Side-chain substitutions in a minibinder against a DUF1653 domain-containing protein

The target is a DUF1653 domain-containing protein.

Target sequence: MRKFEIGKTYRTGSYVFEVLKRTNKTVRVIQIQHEGRSNERRYDERTCKIQDWGDREVFFAKDVTFEA

Starting minibinder sequence: GNYGGYSAESIVLSREREGDRPYVLVTITIRKKGEPPVTLTLKAFRKKEGDFIFRMENPVTKSQYELVKREAKRALKAAPESLIQ

Predicted structure:
């Protein structure tokens, strides 16, 4: 089963989130703009519930899914 | 509750396999007033007696997912045992 890893980024469309912390039930994530560039910005830190999709974990942010 | 204004119009269940793992393919059509209907599919894997893990096969919003999960649970509870074993 693929699980979210602390310190990794996850993408859907143009959205990028980094996982800062996790429990068995939640992830703490922060949104990243301009990932990997000198003007990289990090904002909108929040806690999301982890959904179990059988073969991978998922969370919802920006009304879309992010998959491990 | 409120599922972002979405409601279910139809739901179809079929027994399928992913490798050696059986699942129920759930095909559901949902609609929000003033918008065209959206047909979504998900795989329902048997977890333990009466429980399922749901994996969406389409991109979904949180409201769509919560509605689809509710409707899938209801339909699976009513389904014949031969379909869900």

All structures and binding effects described here are computed, and none comes from a measurement.

In the first variant, which carries Arg55Leu, Val60Ser, Lys62Trp and Tyr65Leu, predicted recognition of the target is far poorer. In the parent sequence, Arg55 on the binder's fourth strand forms a salt bridge with target Asp55, and loop residue Val60 grazes target Phe60 and Thr65. On the binder's helix, Lys62 and Tyr65 both lie against target Phe60, and Tyr65 also hydrogen-bonds to target Trp53. The variant cannot be placed reliably on the target. Losing a charge pair and an aromatic ring together could explain this, but no single substitution can be blamed.

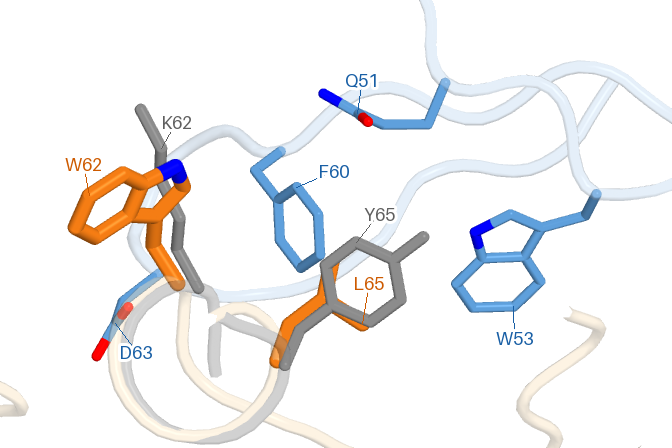
Tyr65Leu and Lys62Trp, overlaid on the parent's pose near target Gln51, Trp53, Phe60 and Asp63, with old side chains gray, new ones orange and target residues blue. Only one of the repeated predictions is pictured each time, with dashes for its possible hydrogen bonds; the discussion ignores those that don't recur across predictions.

Carrying Arg55Tyr and Lys62Arg, the modelled complex appears far less stable than that of the parent sequence, and its arrangement is uncertain. Arg55 rests against target Trp53 as well as pairing with target Asp55. Tyrosine could supply packing, but has no positive charge. Arginine at 62 keeps the charge of lysine, although its broader tip may fit poorly beside target Phe60.

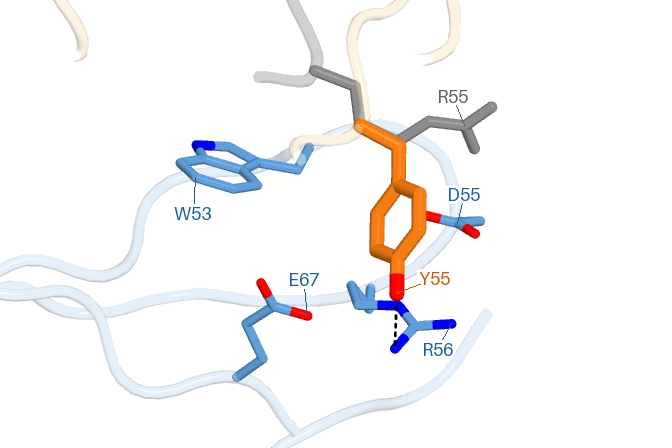
Arg55Tyr with target Trp53, Asp55, Arg56 and Glu67.

Under Tyr65Phe and Lys69Glu, both on the helix, the interface is predicted to become neither stronger nor weaker. Phe65 still packs against target Trp53 and Phe60, but gives up the hydrogen bond to Trp53 and the contact with target Gln51. Glu69 loses the faint contact that lysine makes with that same glutamine. The ring at 65 therefore seems to matter more than its hydroxyl. The parent sequence is retained.

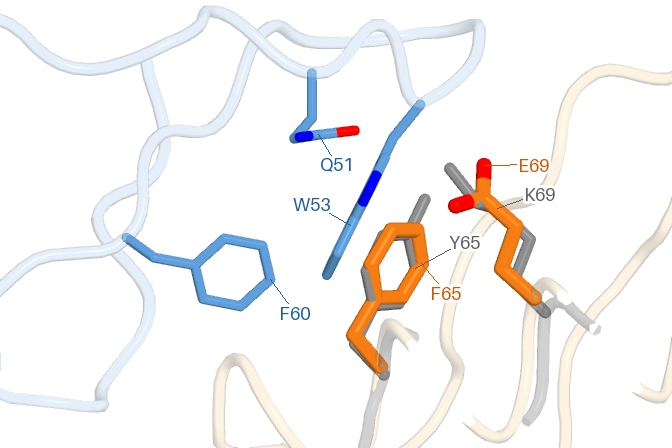
Tyr65Phe and Lys69Glu with target Gln51, Trp53 and Phe60.

Predicted binding after Arg55Trp, Val60Ala and Thr61Ser is far worse than that of the parent sequence. Tryptophan cannot reproduce the salt bridge to target Asp55. The other substitutions shrink the loop before the helix, where Thr61 lies against target Asp63. No dependable pose emerges, so the effects on strand and loop cannot be separated.

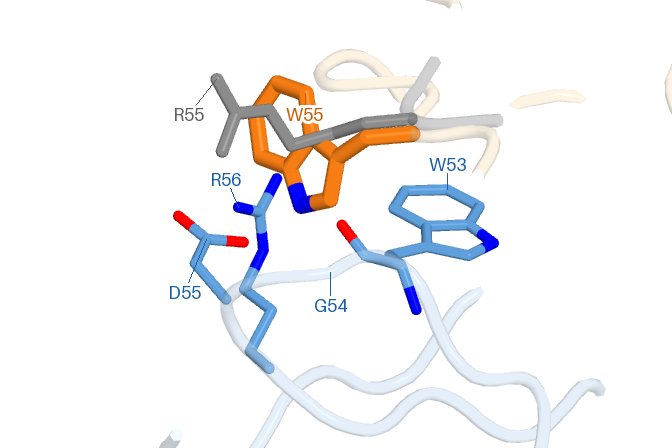
Arg55Trp, overlaid on the parent's pose near target Trp53, Gly54, Asp55 and Arg56.

With Ile53Arg, Arg55Pro, Tyr65Arg and Lys69Glu, the binder is expected to bind far less tightly. Ile53, on the fourth strand, covers target Trp53 and Gly54, and arginine puts a long, charged group in that spot. Proline removes both the charge and the backbone NH at 55 and generally disturbs strands, while Arg65 replaces the ring that meets the target's aromatic residues. Any of these could account for the lack of a well-defined complex.

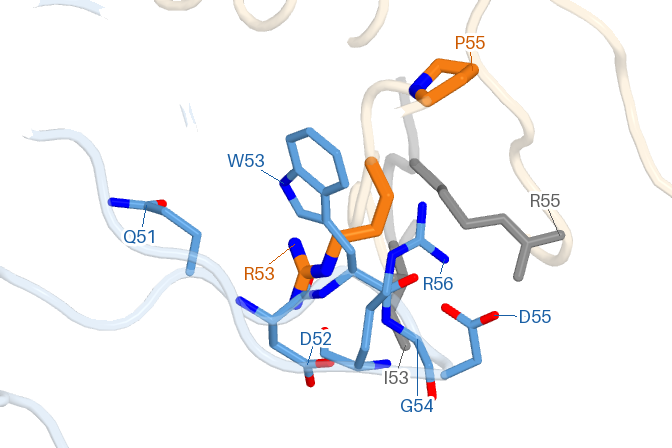
Ile53Arg and Arg55Pro, overlaid on the parent's pose near target residues Gln51 through Arg56.

In the Ile53Phe, Val60Ala variant, computed recognition of the target is far poorer, with no settled binding mode. The binder keeps Arg55 and Tyr65, so these are evidently not sufficient. Phenylalanine may be too bulky against target Trp53 and Gly54, or alanine may leave too little side chain near target Phe60.

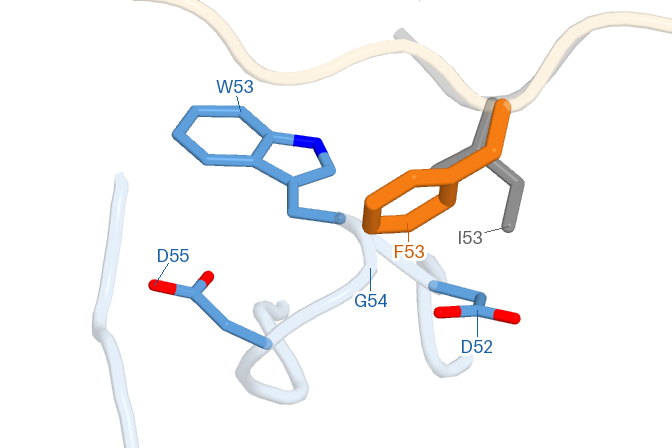
Ile53Phe, overlaid on the parent's pose near target Asp52, Trp53, Gly54 and Asp55.

Carrying Arg55Leu and Lys69Arg, the complex is predicted to be far less stable than that of the parent sequence, and the binder's position is unresolved. Lys69Arg is a conservative change at a residue that only brushes target Gln51. The likelier cause is Leu55, which offers nonpolar surface to target Trp53 but nothing to the carboxylate of target Asp55.

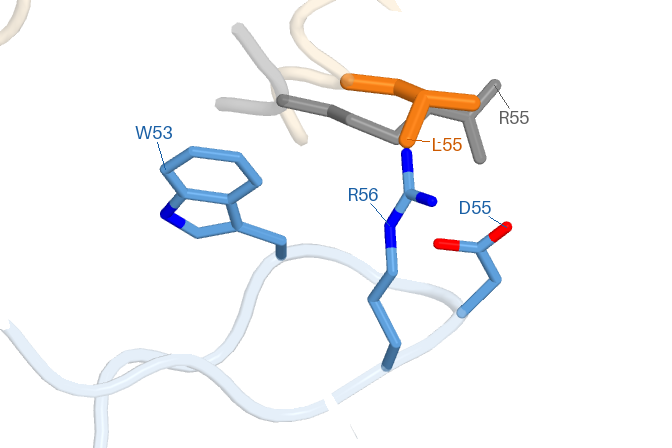
Arg55Leu with target Trp53, Asp55 and Arg56.

Under Phe54Tyr, Arg55Lys and Lys69Ile, the modelled interface becomes far weaker and has no reliable geometry. Binder Phe54 makes only glancing contact with target Asp52 and Trp53, and Lys69 is similarly peripheral. Lysine preserves the charge at 55 but lacks the reach and flat guanidinium group of arginine. Charge alone may thus be insufficient there, although the accompanying substitutions leave this open.

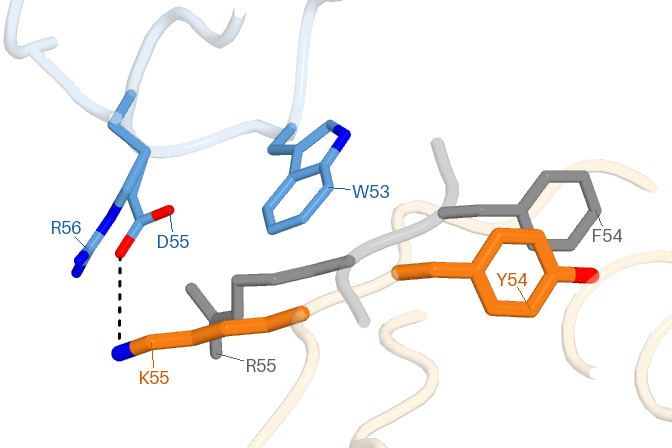
Arg55Lys and Phe54Tyr with target Trp53, Asp55 and Arg56.

Binding after Arg55His and Met56Phe is predicted to be worse than that of the parent sequence. Both original side chains pack against target Trp53. Histidine is short and mostly uncharged, making it a poor partner for target Asp55, and phenylalanine puts a rigid ring in place of a flexible chain. Their new contacts cannot be assigned with confidence.

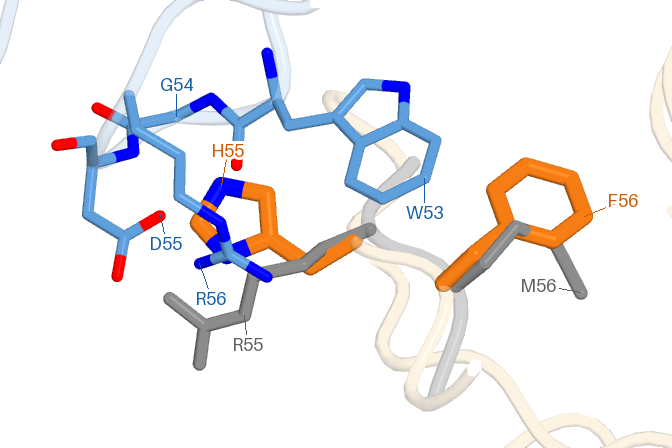
Arg55His and Met56Phe, overlaid on the parent's pose near target Trp53, Gly54, Asp55 and Arg56.

With Thr61Arg and Ser63Lys, the binder is expected to bind far more tightly. The contacts change little: Arg61 lies against target Asp63 as threonine does, and Lys63, on the helix, touches it as lightly as serine does. Both substitutions bring positive charge near this acidic residue, so electrostatic attraction is a reasonable inference, though their shares are unknown. This variant becomes the parent sequence.

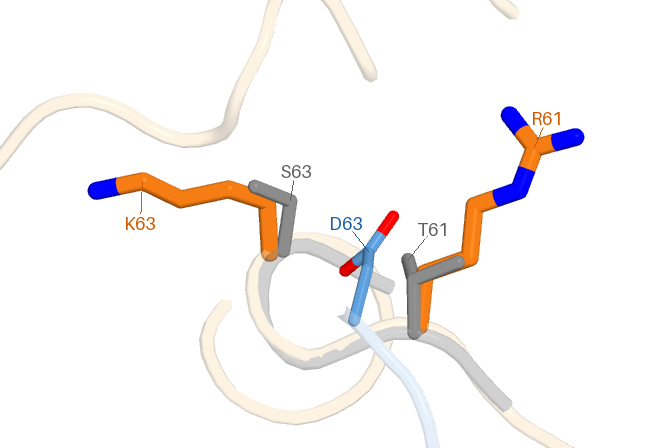
Thr61Arg and Ser63Lys with target Asp63.

In the variant with Ile53Gly, Phe54Tyr, Met56Ala and Lys62Gln, predicted recognition of the target is better. Gly53 gives up most of the packing of isoleucine, but Tyr54 now forms a backbone-to-backbone hydrogen bond with target Asp52 and a hydrogen bond involving backbone with target Trp53. Ala56 still contacts that tryptophan, and Gln62 retains both the packing on target Phe60 and a backbone-mediated hydrogen bond with target Asp63.

Neighboring binder strands also join in. Arg21 hydrogen-bonds to the backbone of target Gly54, Phe45 packs against that glycine, and Lys47 meets target Asp52. Smaller side chains at 53 and 56 plausibly let the target loop settle closer to the sheet. The substitutions are carried forward together as the new parent sequence.

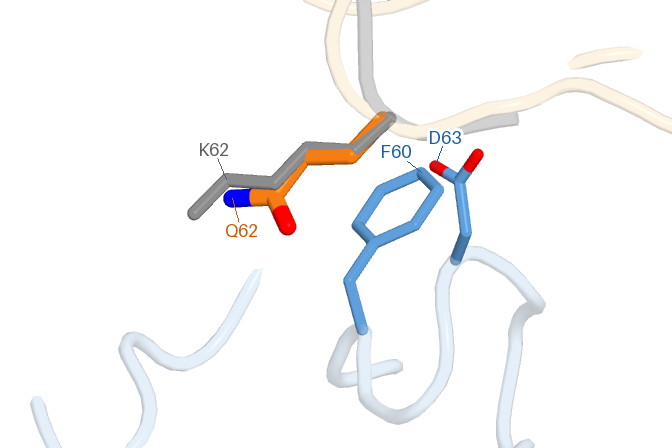
Lys62Gln with target Phe60 and Asp63.

Carrying Arg21Leu and Gln62Asn, the computed complex appears far less stable than that of the parent sequence, and no clear pose is found. Leucine, on the second strand, has no side-chain donor for the backbone of target Gly54. Asparagine keeps the amide of Gln62 but is a methylene shorter, and may fail to reach target Phe60 and Asp63 as lysine and glutamine do.

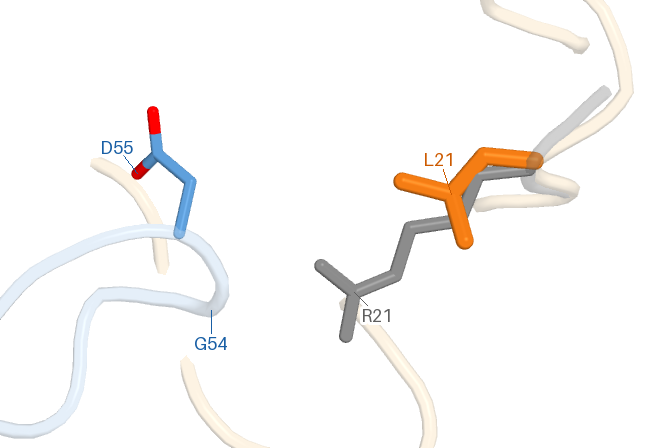
Arg21Leu, overlaid on the parent's pose near target Gly54 and Asp55.

Under Ala56Met and Val60Leu, the interface is predicted to become far weaker. In the parent sequence, Ala56 fits against target Trp53 and Val60 now packs against target Phe60. Both replacements are larger and may crowd these rings, although the model is too uncertain to show it. Methionine is accommodated in the starting design, so any penalty at 56 would depend on its surroundings.

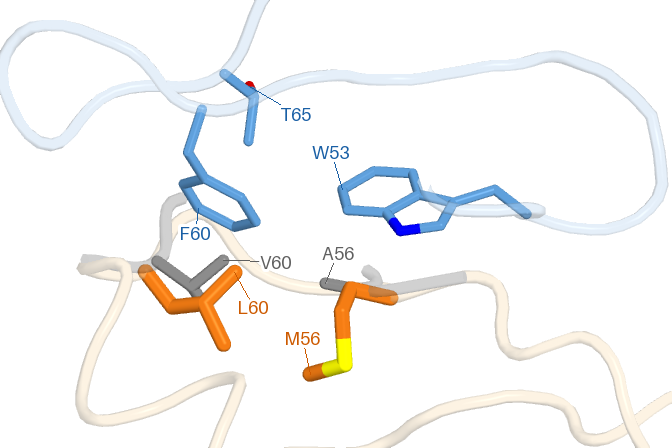
Val60Leu and Ala56Met with target Trp53, Phe60 and Thr65.

Computed binding after Lys47Gln, Arg55Glu, Arg61Ser and Tyr65Phe is far worse than that of the parent sequence, with no trustworthy placement. In the parent's model, binder Lys47, Arg55 and Arg61 form salt bridges with target Asp52, Asp55 and Asp63, respectively. The variant removes all of these and sets a negative charge opposite target Asp55. Since Phe65 is tolerated in an earlier variant, the charge changes are the more probable cause.

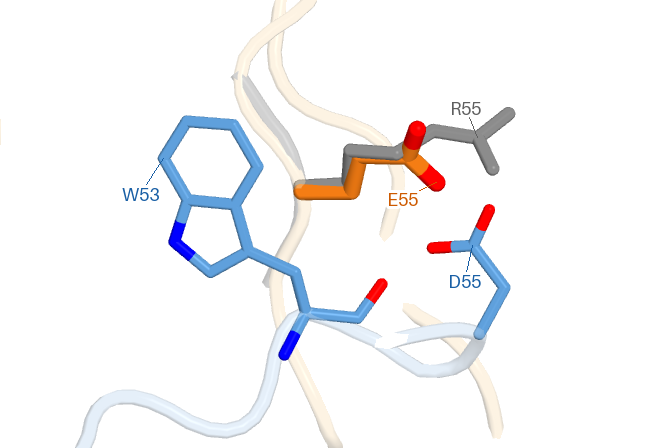
Arg55Glu, overlaid on the parent's pose near target Trp53 and Asp55.

With Gly50Arg and Pro59Lys in loops and Arg70Glu on the helix, the binder is expected to bind more tightly. None of these positions contacts the target consistently, before or after, so the contacts do not explain the gain. Effects on the binder's conformation or on long-range electrostatics are possible. This variant becomes the parent sequence.

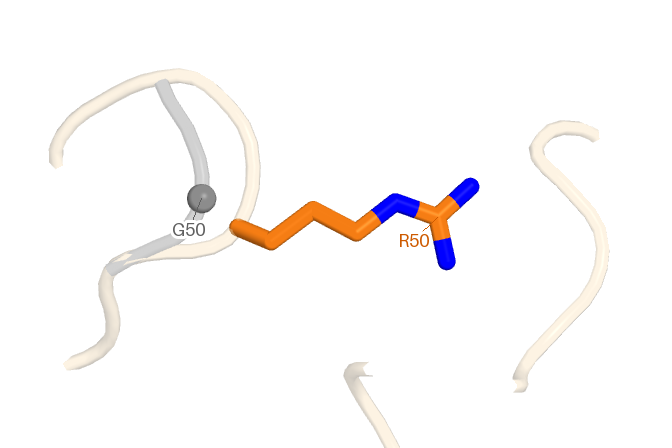
Gly50Arg, with no target residue near enough to be drawn.

In the variant with Tyr54Leu, Arg55Tyr, Val60Glu and Tyr65Arg, modelled recognition of the target is far poorer, and the pose is indeterminate. Leucine could in principle keep the backbone bonding of Tyr54, but Tyr55 cannot keep the salt bridge to target Asp55. Glu60 and Arg65 put charges where valine and tyrosine cover target Phe60, and burying them would probably be costly.

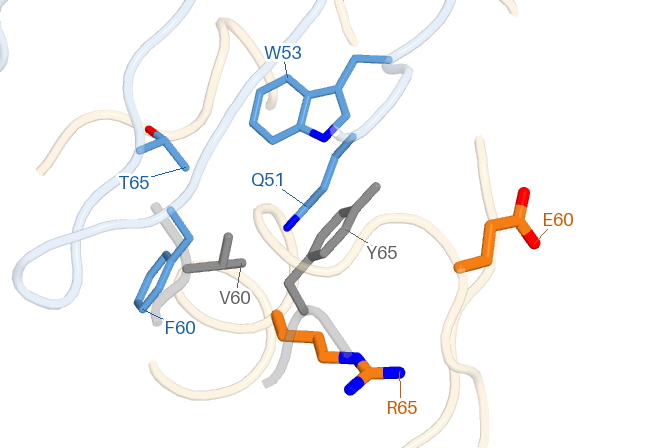
Tyr65Arg and Val60Glu with target Gln51, Trp53, Phe60 and Thr65.

Carrying Gly53Ile and Arg61Thr, which restore starting residues, the predicted complex appears far less stable than that of the parent sequence. Ile53 packs against target Asp52, Trp53 and Gly54, which glycine only grazes. Yet binder Arg21 and Phe45 lose their contacts with target Gly54, and Lys47 loses its salt bridge to target Asp52. Isoleucine seems to act as a spacer that holds the target loop away from the sheet. Thr61 still touches target Asp63 but lacks a positive charge, which may add to the loss.

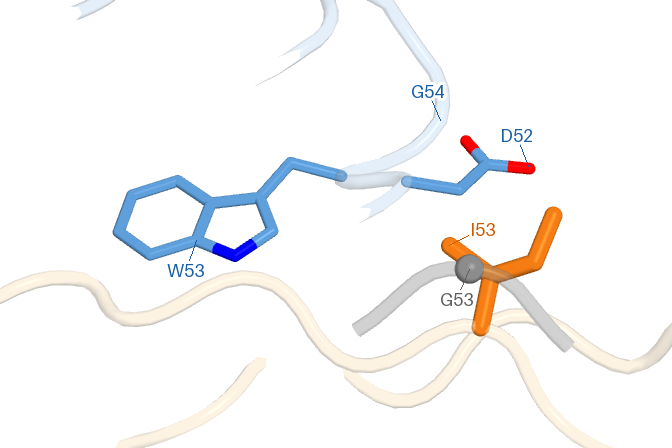
Gly53Ile with target Asp52, Trp53 and Gly54.

The best design overall combines Gly50Arg, Ile53Gly, Phe54Tyr, Met56Ala, Pro59Lys, Thr61Arg, Lys62Gln, Ser63Lys and Arg70Glu. It is predicted to bind far better than the starting design, and its interface is modelled with confidence.

Final sequence: GNYGGYSAESIVLSREREGDRPYVLVTITIRKKGEPPVTLTLKAFRKKERDFGYRAENKVRQKQYELVKEEAKRALKAAPESLIQ

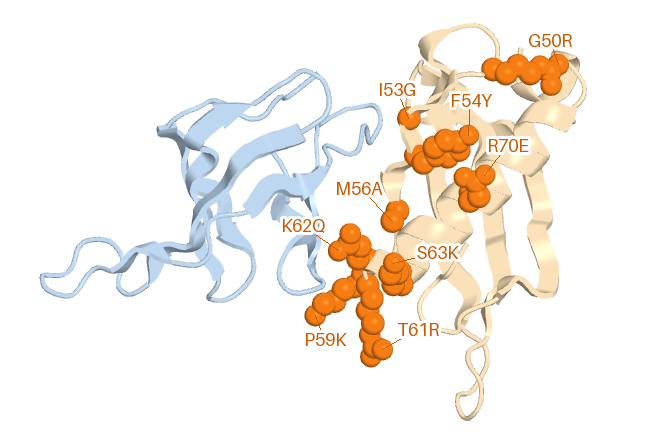
The final complex, with the target pale blue, the binder pale orange and side chains that differ from the start shown as orange spheres.

Against this target, the predictions favor a binder that covers Trp53 and Phe60 and sets positive charges beside the nearby aspartates. The favored partners are binder Lys47 for target Asp52, Arg55 for target Asp55, and Arg61, with Lys63 nearby, for target Asp63. Every variant that replaces Arg55 fares worse, though none changes it alone. The target's aromatic residues are best met by a ring at binder position 65, a compact valine at 60 and a side chain with the reach of glutamine or lysine at 62.

The predictions also favor room for the target loop from Asp52 to Gly54. Binder Gly53 and Ala56 appear to provide it, allowing backbone hydrogen bonds at Tyr54 and contacts from Arg21 and Phase-matched neighbor Phe45 to target Gly54. The changes to avoid, as judged from substitutions made in groups, are added bulk at binder positions 53 and 56, loss of the hydrogen-bond donor at 21, charged residues against target Phe60, and neutral or acidic replacements for the basic residues that face the target's aspartates.